# A nanobody against a DUF4160 domain-containing protein

Our target was a DUF4160 domain-containing protein from Bacteroidales.

Target sequence: MGKLMLLLYFILSVFPADATENRRHIHVVRRGSKKSHRGDTVAKIWIEQNGEKKIEVAWSELNADEEAEVLKAIDEHWEELNKLIDQVFAGKKIQIKRIK

Starting nanobody: EVQLVESGGGLVQPGRSLTLSCAASGFTVSDYVMTWYRQAPGKQRELVAFILDRGREYADSVKGRFTISRDNAKNSIYLQMNSLRPEDTALYYCAAEPTRPDDDDDVTLYWGQGTQVTVSS

The predicted pose of the binder on its target:
């Protein structure tokens, strides 16, 4: 799992195996999980469509306030998220970024 | 062997202060996201504060009262707790999470055993 950004209660991440998918997305994981794999994902968020910015919930187990917080963070950091995802998909080591 | 050992818990009166310590071995604290969690009886574990690099973040319930810090020379983190309230009563845990993505690393968090804080008149 490629950990991209650290929120107070969540981790925004990608899986390198998803690098070839047609539509780029982010996996949301709760902080404090004992597992670190795809089964710990609590939301999947598409962040583009046809090369353009489009933030759309694929599925979510989050409540409304949690979901709004995550979507806001993705929206505010959209360009940097894409740069980090590019690095992970290129096989680069990245250090997780803290966001407020 | 990775170990996290919390200390400094105790029984204190409301309004008083307490400092928790977490000593780490087997890894360097500056290479990890270091986090304090707490869990009161019958409640879910909640995040209290974390430190990554120079940044510190706090849960709203403790912001302005608690301060997380790191001492790299002692390989330790601390939680300074001021203006303690009965609702701060909990078992406090130190946790460490790696900062780099690694598909071959199944370890999400290392946990300490916890130190009890009881705030009661």
């Amino acid at each position: 799992m490629g950990k991209l950004m650290l929120l107070l209660y969540f981790i925004l991440s990608v899986f390198p195996a998803d690098a070839t998918e047609n539509r780029r997305h982010i996996h949301v994981v709760r902080r404090g999980s004992k597992k670190s794999h795809r089964g710990d994902t609590v939301a999947k968020i598409w962040i583009e469509q046809n090369g353009e910015k489009k933030i759309e919930v694929a599925w979510s187990e989050l409540n409304a306030d949690e979901e709004a917080e995550v979507l806001k963070a993705i929206d505010e950091h959209w360009e940097e998220l894409n740069k980090l995802i590019d690095q992970v998909f290129a096989g680069k080591k990245i250090q997780i970024k803290r966001i407020k | 062997e990775v170990q996290l050992v919390e200390s400094g818990g105790g029984l204190v009166q409301p309004g008083r202060s307490l400092t928790l310590s977490c000593a780490a071995s087997g890894f360097t604290v500056s290479d990890y996201v270091m986090t304090w969690y707490r869990q009161a009886p019958g409640k879910q574990r909640e995040l209290v504060a974390f430190i990554l690099d120079r940044g510190r973040e706090y849960a709203d319930s403790v912001k302005g009262r608690f301060t997380i810090s790191r001492d790299n020379a002692k390989n330790s983190i601390y939680l300074q707790m001021n203006s303690l309230r009965p609702e701060d009563t909990a078992l406090y845990y130190c946790a460490a999470e790696p900062t780099r993505p690694d598909d071959d690393d199944d370890v999400t968090l290392y946990w300490g055993q916890g130190t009890q804080v009881t705030v009661s008149s």

Every structure here was predicted, and every outcome was computed at the modelled interface rather than measured.

## CDR1 and the target's Leu6

The first candidate changed nanobody valine 33 to isoleucine, numbering straight along the chain. The valine, in CDR1, rested against Leu6 on a target strand. This candidate ranked better and became the running best. Ile33 met the same leucine, and its extra carbon may have improved the hydrophobic fit. Over in CDR3, Asp103 also gained a salt bridge to the target's Lys93.

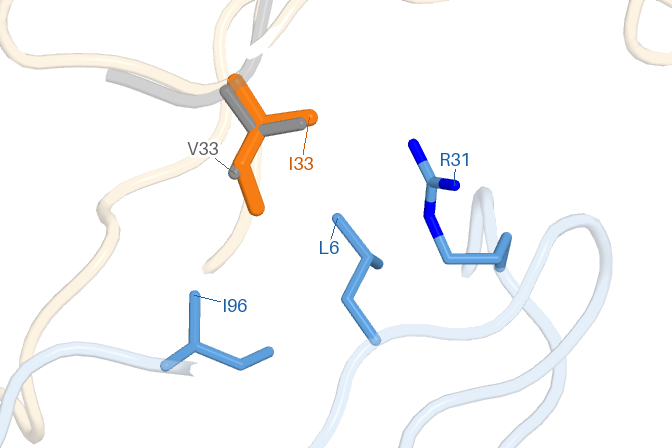
Valine 33 (gray) to isoleucine (orange), with the target's Leu6, Arg31 and Ile96 in blue. Throughout, dashed lines are the polar contacts of just the one model drawn; a bond that most other predictions lack is treated as absent in the text.

## Along CDR3

Next came threonine 99 to asparagine, arginine 100 to leucine and aspartate 103 to glycine, all together. Thr99 lay against the target's Gln95 and Ile96, pairing backbones with Ile96; Arg100 also leaned on Gln95, and Asp103 held that new salt bridge. The combination ranked far worse. Asn99 still hydrogen-bonded to the Ile96 backbone and Leu100 still met Gln95, but the threonine's packing and the salt bridge were gone. New contacts elsewhere in CDR3 apparently did not compensate, though we cannot blame any one replacement.

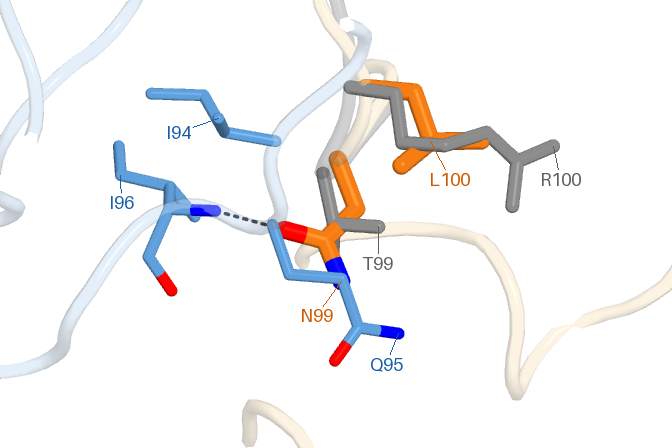
Threonine 99 to asparagine and arginine 100 to leucine, beside the target's Ile94, Gln95 and Ile96.

Now consider proline 101 to glycine. The proline only grazed the target's Met1, Gly2, Lys93 and Ile94. Glycine ranked better and was carried forward. It merely brushed the target's Met1 and Lys3, and Asp103 lost its salt bridge, so the contacts did not explain the gain. Perhaps a more flexible backbone let the loop settle with less strain.

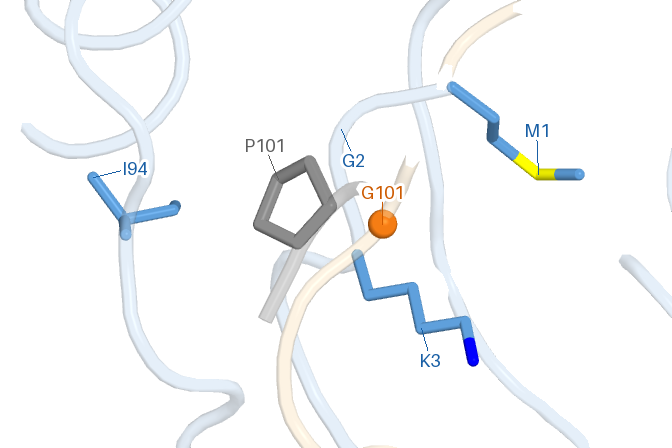
Proline 101 to glycine, near the target's Met1, Gly2, Lys3 and Ile94.

Next door, arginine 100 to tyrosine replaced a side chain that lay along the target's Gln95. The ranking was essentially unchanged, and arginine stayed. Tyr100 made only glancing contact with the target's Lys3 and Ile94, which suggested that packing against Gln95 was dispensable here.

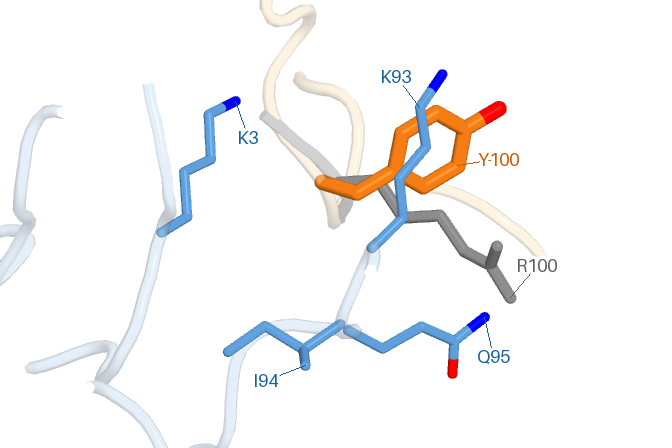
Arginine 100 to tyrosine, with the target's Lys3, Lys93, Ile94 and Gln95.

## The target's basic residues and N-terminal segment

One candidate combined glutamate 57 to methionine and alanine 59 to arginine in CDR2 with glutamate 97 to aspartate in CDR3. Glu57 formed a salt bridge with the target's Arg98, Ala59 skimmed its Leu8 and Tyr9, and Glu97 paired with its Lys3 and Arg31. This ranked far worse than the running best. Met57 settled against Leu8, Arg59 stayed peripheral, and Asp97 kept Lys3 but lost Arg31. Removing one acid and shortening another plausibly left the target's arginines poorly matched, although the effects were not separated.

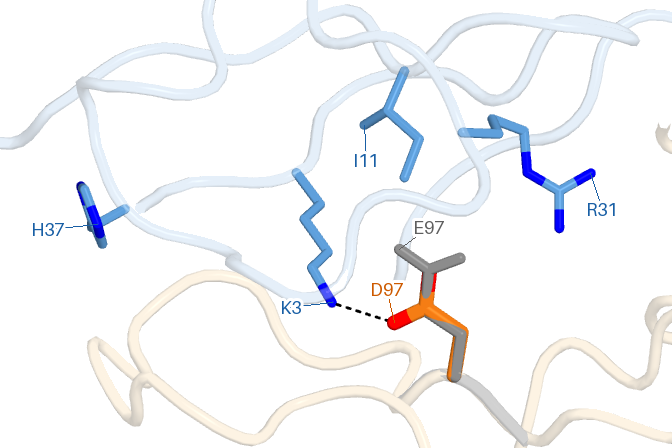
Glutamate 97 to aspartate, among the target's Lys3, Ile11, Arg31 and His37.

In CDR1, threonine 35 to tyrosine replaced a hydrogen-bond partner of that same target Arg31. The result ranked far worse. No reliable bound arrangement was predicted, so we can only infer that the ring was too large for the space threonine had occupied.

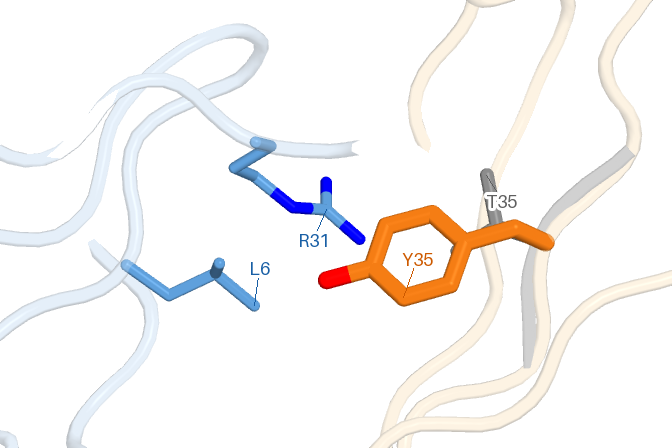
Threonine 35 to tyrosine, laid onto the earlier design's pose beside the target's Leu6 and Arg31.

Then came glycine 101 to leucine, where the glycine had lightly touched the target's Met1 and Lys3. Leucine ranked worse. It did pack against Met1, but the nanobody's Asp102 lost its backbone hydrogen bond to that residue, and Arg100 came off the target's Gln95. The new contact seems to have come at the neighbors' expense.

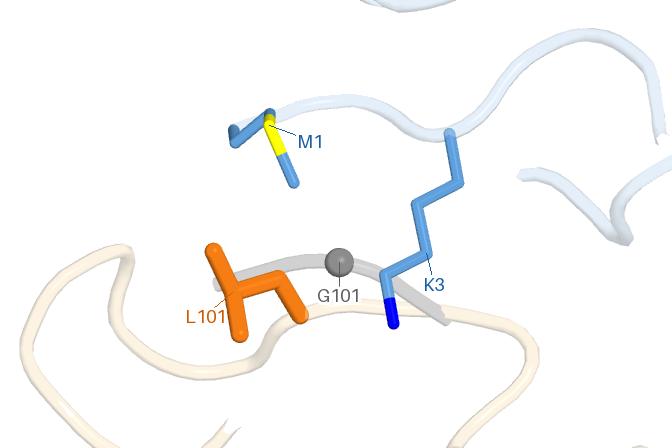
Glycine 101 to leucine, next to the target's Met1 and Lys3.

What about glutamate 57 to aspartate, shortening the acid that paired with the target's Arg98? It ranked about level with the running best, which kept its glutamate. Asp57 lay against the target's Leu8 without the salt bridge, and Glu97 lost its bridge to the target's Lys3. Neither pairing looked essential, though added CDR3 packing may have offset their loss.

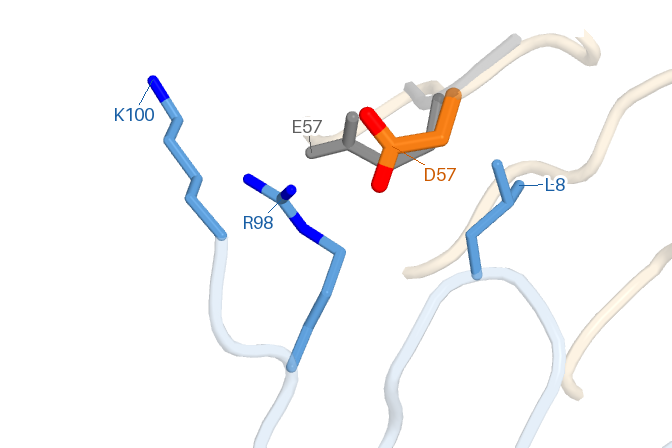
Glutamate 57 to aspartate, with the target's Leu8, Arg98 and Lys100.

Isoleucine 33 to valine restored the starting residue at the contact with the target's Leu6, now with Gly101 present. That candidate ranked far worse. Valine still reached Leu6, so the difference probably lay in how snugly the side chains fitted. Notice that isoleucine was preferred in both backgrounds.

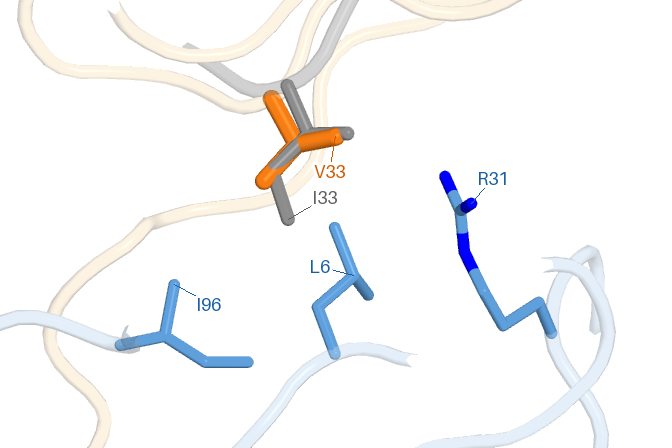
Isoleucine 33 to valine, facing the target's Leu6, Arg31 and Ile96.

## CDR2 together with CDR3

Phenylalanine 50 to isoleucine arrived with alanine 59 to arginine and threonine 99 to tryptophan. Phe50, in CDR2, sat among the target's Leu6, Leu8, Arg31 and Arg98. Ala59 grazed the target's Leu8 and Tyr9, while Thr99 hydrogen-bonded to its Gln95 and held on to its Ile96. The trio ranked far worse, and the nanobody could not be placed with confidence. Losing a broad aromatic surface or crowding the backbone pairing at position 99 could each have contributed.

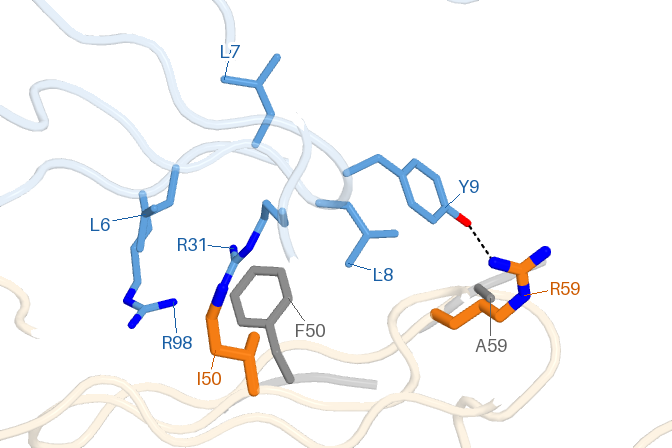
Phenylalanine 50 to isoleucine and alanine 59 to arginine, with the target's Leu6 through Tyr9, Arg31 and Arg98.

Another candidate carried glycine 55 to tryptophan, aspartate 102 to tryptophan and aspartate 106 to asparagine. Gly55, in CDR2, just reached the target's Arg98; in CDR3, Asp102 paired backbones with the target's Met1 and Asp106 brushed its His37. Together they ranked worse. Trp55 lay against the target's Leu6 and Arg98, Trp102 added packing to its bond with Met1, and Asn106 had no lasting partner. The nanobody's Phe50 lost contact with Arg98, but the contacts singled out no clear cause.

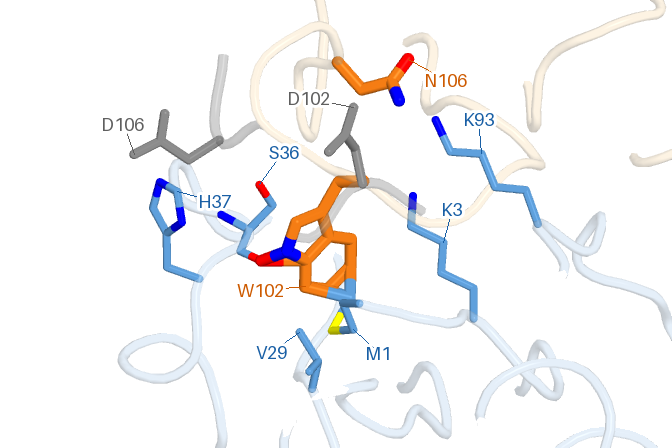
Aspartate 102 to tryptophan and aspartate 106 to asparagine, near the target's Met1, Lys3, Ser36 and His37.

Glycine 55 to arginine was then tried alone, again where glycine had skimmed the target's Arg98. It ranked worse. Arg55 hydrogen-bonded to the backbone of the target's Leu6 and touched its Ile99, while both Phe50 and Glu57 of the nanobody let go of Arg98. The likely cost was leaving that target arginine without substitute partners.

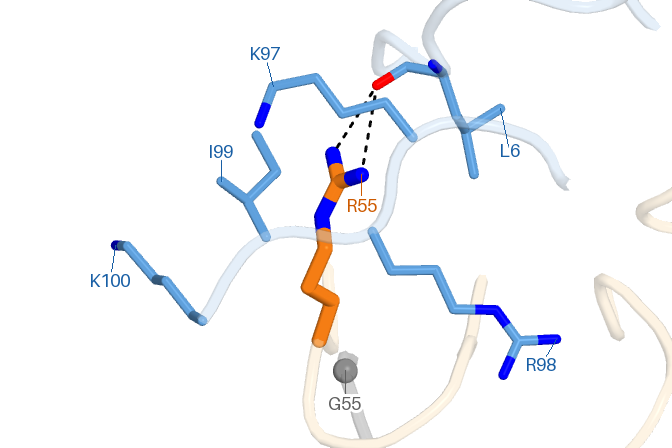
Glycine 55 to arginine, beside the target's Leu6 and Lys97 through Lys100.

Glycine 55 to arginine appeared again with proline 98 to serine and threonine 108 to tyrosine, both in CDR3. Gly55 had its faint contact with the target's Arg98, Pro98 hydrogen-bonded through its backbone to the target's Lys3, and Thr108 touched nothing consistently. This candidate ranked far better, and all three replacements joined the running best.

Arg55 now packed against the target's Leu6 as well as bonding to its backbone. The target's Arg98 again lost Phe50 and Glu57, but this time the nanobody's Ser30, Leu52 and Asp53 took it up. Ser98 kept the bond to Lys3, and Tyr108 found no regular partner. Since Arg55 alone had ranked worse, one or both CDR3 replacements mattered, perhaps by changing how the loops sat.

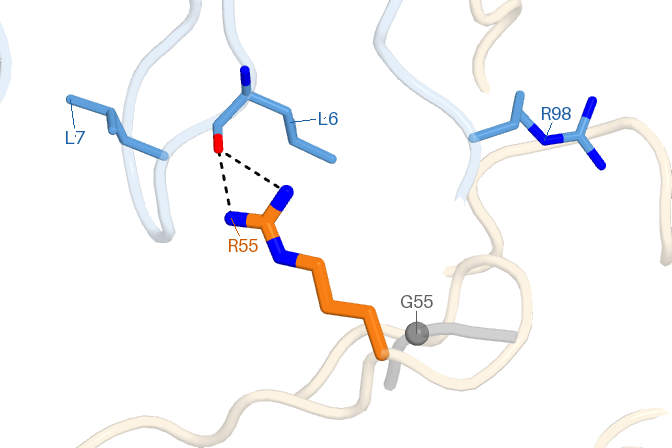
Glycine 55 to arginine, with the target's Leu6, Leu7 and Arg98.

## CDR3 and its surroundings

On that background came arginine 100 to leucine. Arg100 rested on the target's Gln95, with its backbone hydrogen-bonded to the target's Lys3. With leucine, the design ranked worse. Both contacts survived, so they offered no explanation. Given that tyrosine had been tolerated earlier, this position may prefer a side chain with a polar end.

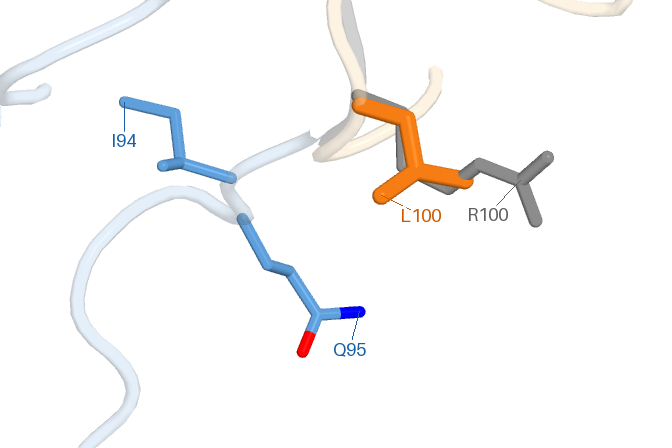
Arginine 100 to leucine, alongside the target's Ile94 and Gln95.

Aspartate 103 to glutamate lengthened an acid that had scarcely reached the target's Met1. The two versions ranked about the same, so aspartate remained. Glu103 only brushed the target's Lys93, consistent with a position at the rim of the interface.

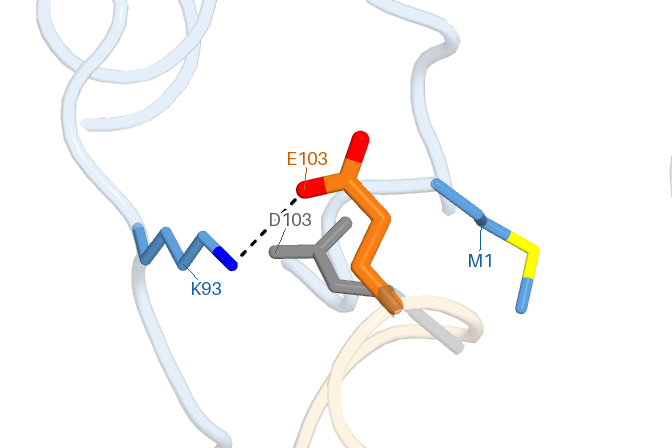
Aspartate 103 to glutamate, near the target's Met1 and Lys93.

Leucine 52 to arginine, in CDR2, came with glutamate 97 to aspartate and aspartate 103 to glutamine. Leu52 supported the target's Arg98, Glu97 formed a salt bridge with its Arg31, and Asp103 grazed its Met1. This set ranked far worse and gave no trustworthy model of the complex. A positive charge beside Arg98 and a shorter reach toward Arg31 were both reasonable suspects, but neither was tested alone.

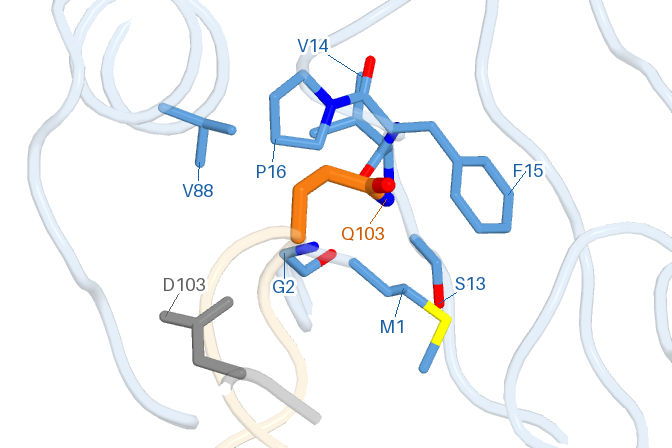
Aspartate 103 to glutamine, laid onto the earlier design's pose near the target's Met1, Gly2 and Ser13 through Pro16.

## The whole interface

The best design overall carried valine 33 to isoleucine, glycine 55 to arginine, proline 98 to serine, proline 101 to glycine and threonine 108 to tyrosine. It ranked far better than the start, and its interface was predicted with confidence.

Final nanobody: EVQLVESGGGLVQPGRSLTLSCAASGFTVSDYIMTWYRQAPGKQRELVAFILDRRREYADSVKGRFTISRDNAKNSIYLQMNSLRPEDTALYYCAAESTRGDDDDDVYLYWGQGTQVTVSS

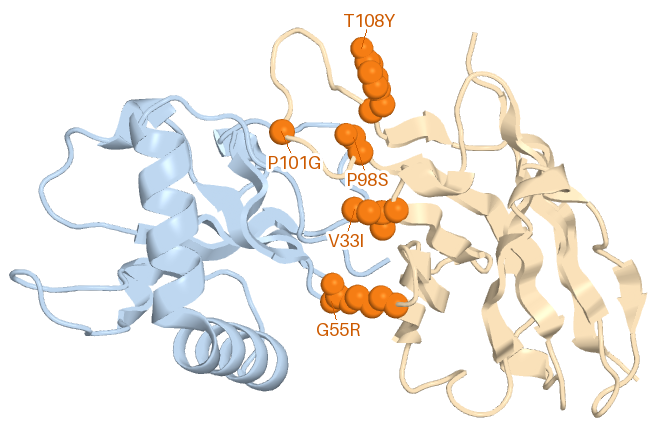
The final complex, with the target pale blue, the nanobody pale orange and the side chains that differ from the start as orange spheres.

So what did this target want from a binder? The predictions favored close hydrophobic cover for its Leu6, Leu8 and Tyr9, supplied by isoleucine at nanobody position 33, an aromatic ring at 50 and framework Leu47. For the target's Arg31, they favored a small hydrogen-bonding threonine at 35 and a full-length glutamate at 97. Framework Tyr37, Arg45 and Trp111, never varied, gathered around the target's Gly32.

In CDR3, the predictions favored Thr99 paired with the backbone of the target's Ile96, a polar-ended side chain at 100 and glycine at 101. In CDR2, Leu52, Asp53 and Arg54 met the target's tail from Arg98 to Lys100, and Arg55 was favored only in the company of Ser98 and Tyr108.

The choices to avoid, by these predictions, were valine at 33, a bulky ring at 35, leucine at 100 or 101, and combinations that disturbed Phe50, Glu97 or Thr99.